Mutating a minibinder against a bacterial DUF6916 protein

A tyrosine on a short helix marks the binding site of this target, a bacterial DUF6916 domain-containing protein. Its ring offers a surface to pack against, and its hydroxyl can form hydrogen bonds. An aspartate lies on the same helix, and a nearby strand has backbone groups available for pairing.

The target sequence is: MNRLPPMSATSFPPPDFELDDALYARALTWSDAQALAQQTVSFFMAEGEHTIGIDMQVLGATQTSIDTPGMLQFSLVFRGPRQPQLSQRTYRVRHAQLGDYAIFITPIAQSAGHVDYEACFSHAV

The starting binder, 67 residues long, is: DELRDLAIAQAREWEKRGLATVRIEDDKLIIESDDSTLTVDLEKPEKALKQLHEFAAEAFGFNFPPQ

This is the structural model for those sequences.
């Protein structure tokens, strides 16, 4: 039973902080990580009903695979401002050319001017 | 059904690495680590993949891209 007509092909644009299911189907490859190094990305989060975008510098991409055959492991390090400090969780992350990814980050360092975060990836090859 | 197979393959990779045990019951994929259990519905494979990525992030600290 349909009490209201379904929405047509037109959809509402999601808020920039939303982590929809389709976003998780997008791989961040090692090639993507290398392209992101030394560039700026935006992390999005909610503040009440508003979207906050936090610019981060990608400090580098490091391949970390070692003794795991058939696996490619790598990390990205992001440098952001002291405030707001981001939590350990998954965020929607946007690069101007590559688009959006869902990325889980962990704070790894804090200094007087910035906070650094790491995202670790494990990719079967 | 390719997304369904991908979800199973991702979980089986965790099992191969000794990070979890995996079983399938009644089209549910059940994943158990040391202190966490995740059950996902293989009839909803995009949601299952999202749940798997979040589980891996919280339990193992890795982002797992889909294959």
């Amino acid at each position: 039973m349909n009490r209201l007509p379904p929405m047509s092909a037109t959809s509402f644009p999601p808020p920039d902080f939303e982590l929809d299911d389709a976003l998780y189907a997008r791989a961040l490859t090692w090639s993507d990580a290398q392209a992101l190094a030394q560039q700026t990305v935006s992390f999005f989060m909610a503040e009440g009903e508003h979207t906050i975008g936090i610019d981060m510098q990608v400090l580098g991409a490091t391949q970390t695979s070692i003794d795991t055959p058939g696996m490619l492991q790598f990390s990205l390090v992001f440098r952001g401002p002291r405030q707001p400090q981001l939590s350990q969780r998954t965020y929607r992350v946007r690069h101007a050319q590559l688009g959006d990814y869902a990325i889980f980050i962990t704070p790894i360092a804090q200094s007087a001017g910035h906070v650094d975060y790491e995202a670790c990836f494990s990719h079967a090859v | 059904d390719e997304l369904r197979d991908l979800a199973i393959a991702q979980a089986r990779e965790w099992e191969k690495r000794g990070l979890a045990t995996v079983r399938i019951e009644d089209d549910k994929l059940i994943i158990e680590s040391d202190d966490s259990t995740l059950t996902v519905d293989l009839e909803k494979p995009e949601k299952a993949l999202k749940q798997l990525h979040e589980f891996a992030a919280e339990a193992f600290g890795f982002n797992f891209p889909p294959q």

All structures and outcomes here are computed predictions, and none comes from an experiment.

At the start, the binder's second helix lies against target D21 and Y24, while its C-terminal tail runs along target C120 to H123. Each candidate is made from the template, meaning the best design so far, and compared with it. Mutations are always in the binder, and target residues are labelled as such.

The predicted verdict on E46K is unchanged binding. E46, on the second helix, only grazes target D21. A lysine might seem a better neighbor for that acid, but the candidate yields no reliable bound structure to show such a pairing. The template keeps E46.

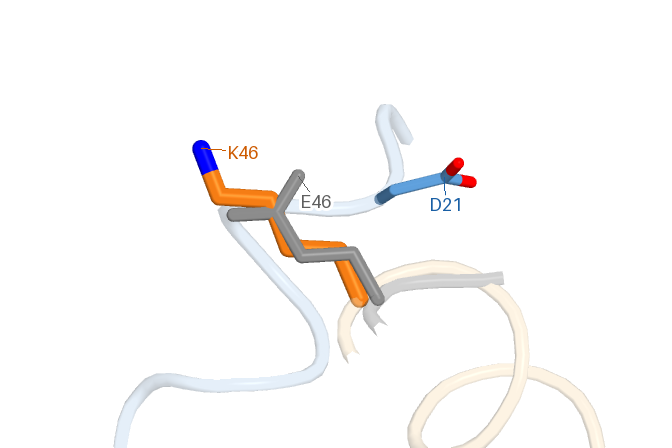
E46K is shown beside target D21, with the old side chain in gray, the new one in orange and the target in blue. Only one of the repeated predictions is pictured each time, with dashes for its possible hydrogen bonds; the description keeps to bonds found in a majority of the models.

With K50E+H53E+F64V+P65L in place, the binder is predicted to underperform the template. K50 forms a salt bridge with target D21 and a hydrogen bond to the backbone of target L19, and H53 rests on target Y24. In the tail, F64 skims target S122 and P65 leans on target H123. The candidate's placement is uncertain. Added negative charge near the aspartate could be repulsive, but no single mutation can be blamed, and none is kept.

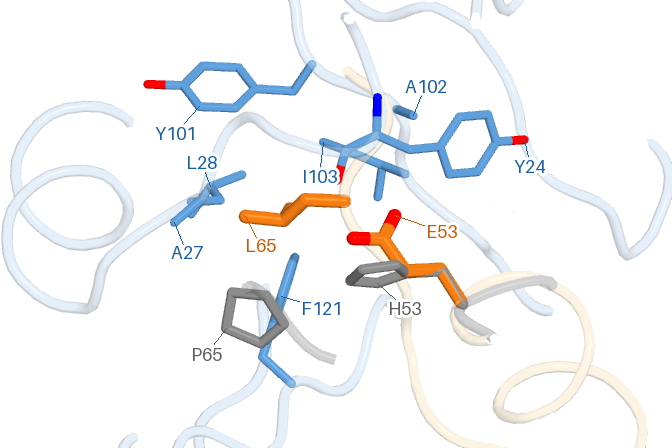
H53E and P65L are overlaid on the template's pose, with target residues including Y24, A27, A102 and F121.

Given N63T, the candidate is expected to fall short of the template in binding the target. In the tail, N63 hydrogen-bonds to the backbone of target F104 and C120, lies against target F104 and F121, and pairs its own backbone with target C120 and S122. Threonine is shorter and branched, so it may be unable to reproduce this network, though there is no dependable pose to check. N63 stays.

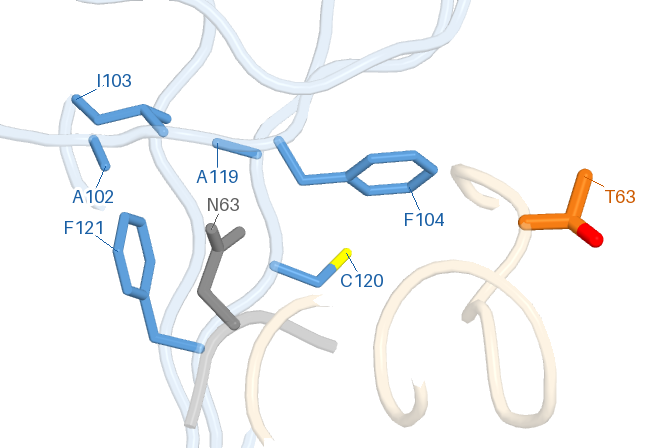
N63T is overlaid on the template's pose near target F104, C120 and F121.

With K50L+F62Y, modelled binding weakens. Leucine cannot make the lysine's salt bridge to target D21, and tyrosine adds a hydroxyl to a tail ring that sits against target C120 and S122. Either could be costly, and the unresolved pose cannot separate them. Both are dropped.

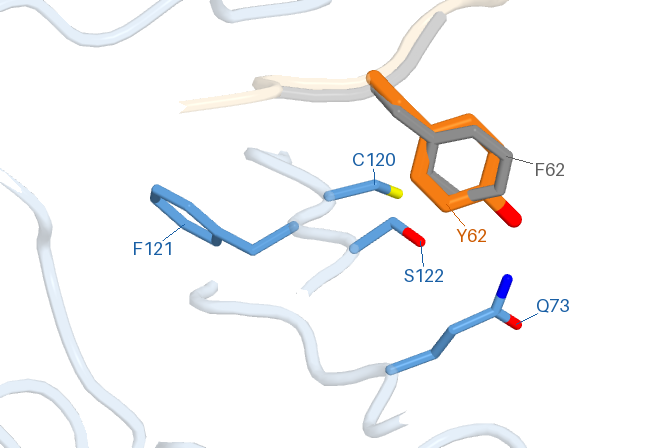
F62Y is shown with target Q73, C120, F121 and S122.

For H53F, the computed call is better binding. Histidine contacts only target Y24, whereas phenylalanine keeps that contact and also reaches target T90 and A102. The larger, nonpolar ring probably covers this patch more fully. F53 enters the template.

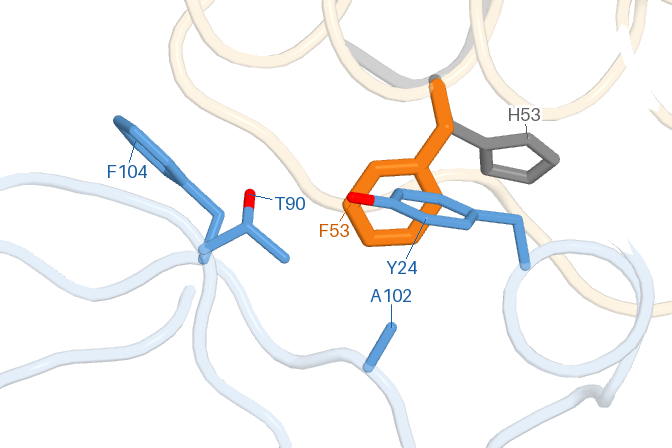
H53F is shown among target Y24, T90, A102 and F104.

Against the template, K50R+P65V is predicted to bind more strongly. Arginine preserves the lysine's salt bridge with target D21 and its contact with target Y24. Valine retains proline's contact with target H123, adds target A27 and F121, and forms a backbone hydrogen bond with target S122. Unlike proline, valine has a backbone NH to donate, which plausibly extends the pairing along the strand. The mutations are not tested separately, and both carry forward.

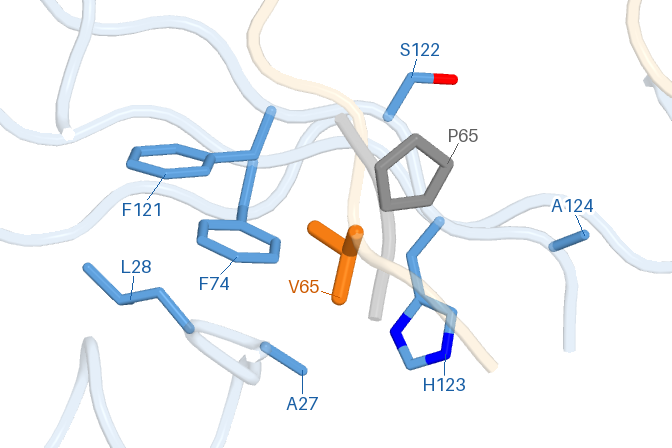
P65V is shown with target residues including A27, F121, S122 and H123.

The predicted verdict on E13N+Q67N is improved binding. On the first helix, E13 rests against target A124, while N13 merely brushes target M71 and A124. At the tail's tip, N67 keeps the glutamine's hydrogen bond to the backbone of target A124 and adds one to target H123. V65 also picks up target L28. The new bond may help, as may the loss of a negative charge, and the template takes both mutations.

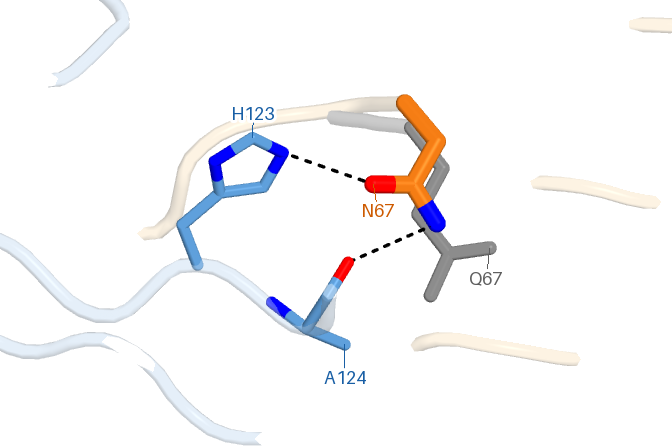
Q67N is shown beside target H123 and A124.

With F53Y+N63G in place, the binder is expected to underperform the template by a wide margin. Tyrosine brings a hydroxyl to the ring lying on target Y24 and T90. Glycine removes the side chain that bonds to the backbone of target F104 and C120, and probably loosens the tail. No trustworthy pose emerges, so the cause remains open, and the pair is discarded.

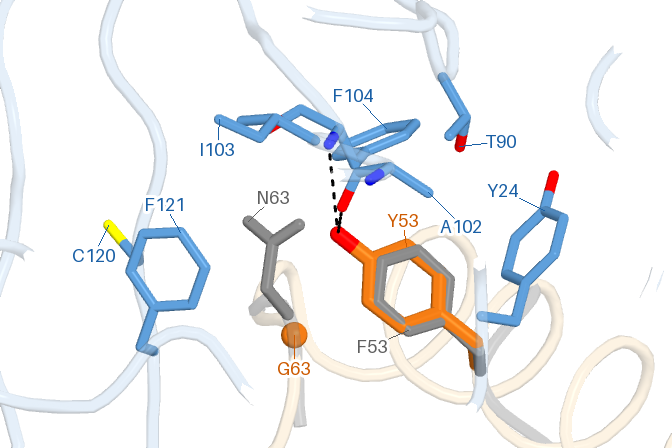
F53Y and N63G are shown with target residues including Y24, T90, F104 and C120.

Given K47R+R50N, the candidate is expected to fall far short of the template. Position 47, on the second helix, hardly reaches target D21 with either side chain. N50 still lies against target Y24, but offers target D21 a neutral hydrogen bond in place of a salt bridge. Farther away, N67 loses its hydrogen bonds to target H123 and A124. The missing charge pair is a likely contributor, and the template is unchanged.

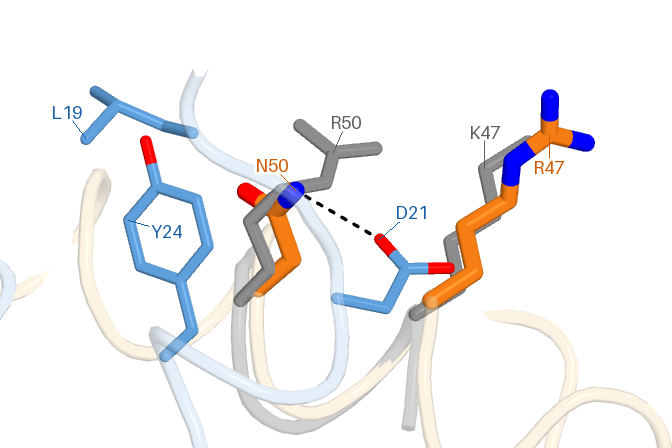
K47R and R50N are shown near target L19, D21 and Y24.

With N13L+V65E, predicted binding weakens sharply. L13 settles against target M71, and E65 keeps most of valine's contacts while adding a hydrogen bond to the backbone of target L28. The contacts alone do not explain the loss. One possibility is the cost of stripping water from a charged group among target A27, L28 and F121, which are nonpolar. Neither mutation is retained.

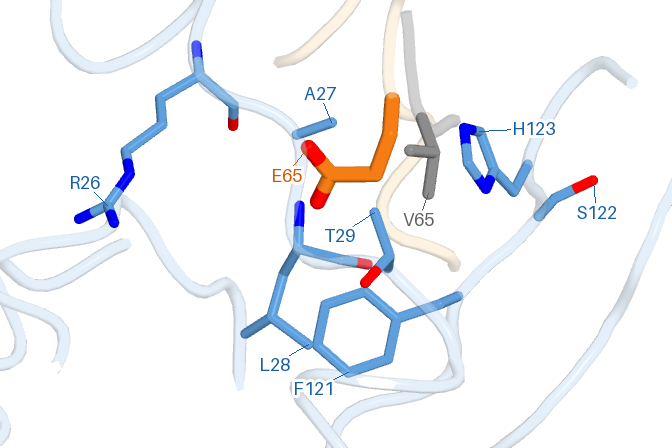
V65E is shown with target residues including A27, L28, F121 and H123.

For E54S, the computed call is worse binding. From the second helix, E54 hydrogen-bonds to target Y24 and T90 and lies along that tyrosine. Serine loses both bonds and makes only glancing contact with it, apparently being too short to span the gap. E54 stays.

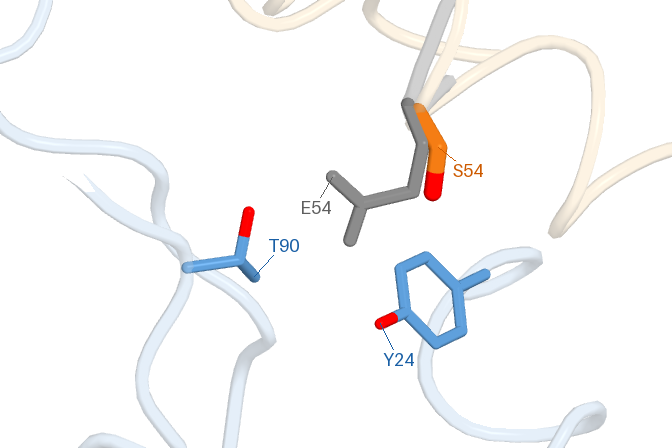
E54S is shown with target Y24 and T90.

Against the template, R17Y+R50W+N63L+P66A is predicted to bind far more weakly. R17, on the first helix, touches target M71 and hydrogen-bonds to target S122. R50 pairs with target D21, N63 bonds to the target backbone, and P66 covers target A25, R26 and A27. With all four replaced, the binder cannot be placed reliably, and the loss cannot be assigned to one position. The set is rejected.

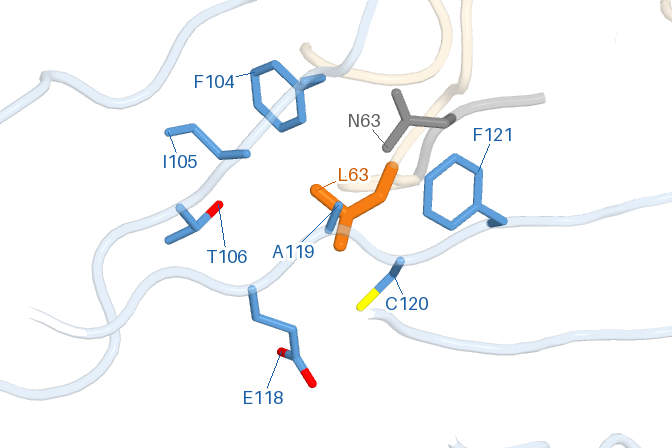
N63L is overlaid on the template's pose, with target residues including F104, C120 and F121.

The predicted verdict on K47R alone is improved binding. Where lysine scarcely meets target D21, arginine packs against it and forms a salt bridge. R50 also gains packing with target L19 and D21 and a hydrogen bond to the backbone of target L19. Two arginines now share the aspartate, which suggests that R50N drives the earlier loss with K47R+R50N. R47 joins the template.

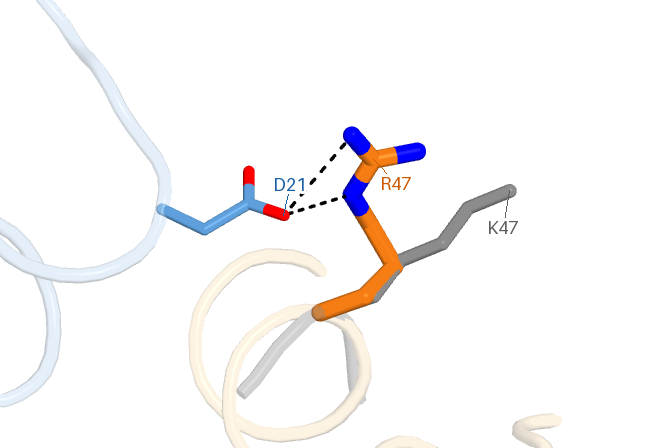
K47R is shown beside target D21.

With W14L+I31V+L49M+A59N in place, the binder is predicted to outperform the template. Positions 14, 31 and 59, on the first helix, second strand and second helix respectively, make no consistent target contact before or after. On the second helix, L49 grazes target A25 and M49 grazes both target Y24 and A25, while in the tail V65 loses its contact with target L28. These contacts do not account for the gain, which might arise within the binder's own fold. All four carry forward.

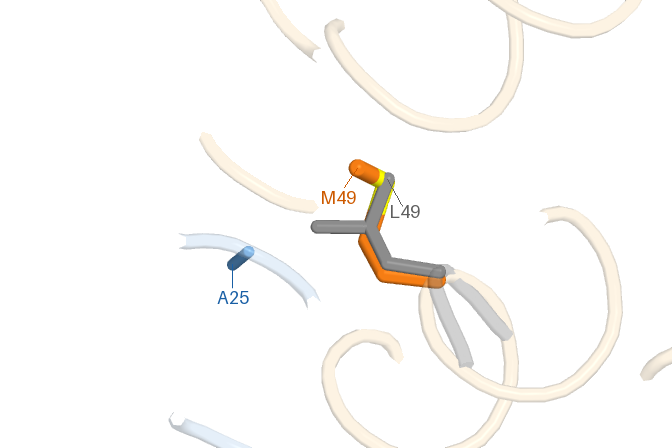
L49M is shown near target A25.

Given N67L, the candidate is expected to equal the template in binding the target. Leucine gives up the hydrogen bonds to target H123 and A124 and rests against the latter instead. Packing may compensate, or those bonds may be worth little at the end of a chain. The template keeps N67.

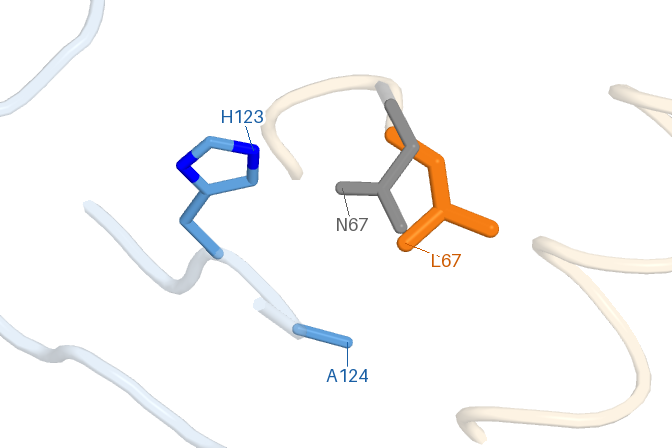
N67L is shown beside target H123 and A124.

With R12E+T21K, modelled binding holds steady. Position 12 on the first helix and position 21 on the first strand have no lasting contact with the target in either form, which probably explains why their changes in charge matter little. Neither is adopted.

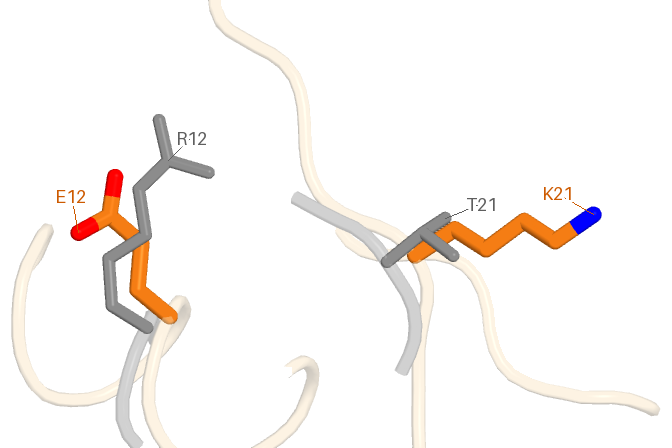
R12E and T21K are shown on the binder, with no target residue close enough to draw.

The best design is therefore the template that results from W14L+I31V+L49M+A59N. It carries E13N+W14L+I31V+K47R+L49M+K50R+H53F+A59N+P65V+Q67N, is predicted to bind far better than the starting binder, and has a confidently modelled interface.

Its sequence is: DELRDLAIAQARNLEKRGLATVRIEDDKLIVESDDSTLTVDLEKPERAMRQLFEFAAENFGFNFVPN

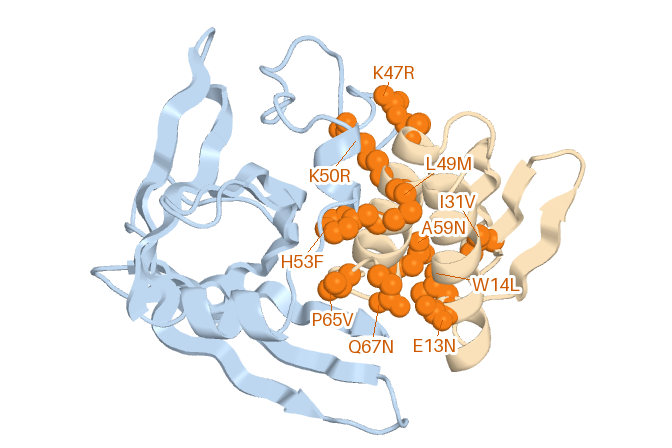
The final complex is shown with the target in pale blue, the binder in pale orange and the side chains that differ from the start as orange spheres.

The predictions favor a binder that holds this target with both a helix and a tail. On the helix, they favor arginines at 47 and 50 to pair with target D21, a nonpolar aromatic ring at 53 against target Y24 and T90, and a glutamate at 54 long enough to hydrogen-bond to both.

In the tail, they favor asparagine at 63 to engage the target backbone. Valine at 65 suits target A27 and F121 and allows backbone pairing with target S122, although its predicted gain comes jointly with K50R. R17, F62 and P66 supply further contacts but are never varied alone, while position 67 accepts either asparagine or leucine.

The predictions argue against shortening E54 or replacing N63. Less directly, since the evidence comes from combined mutations, they also discourage removing the positive charge at 50 or placing an acid at 65.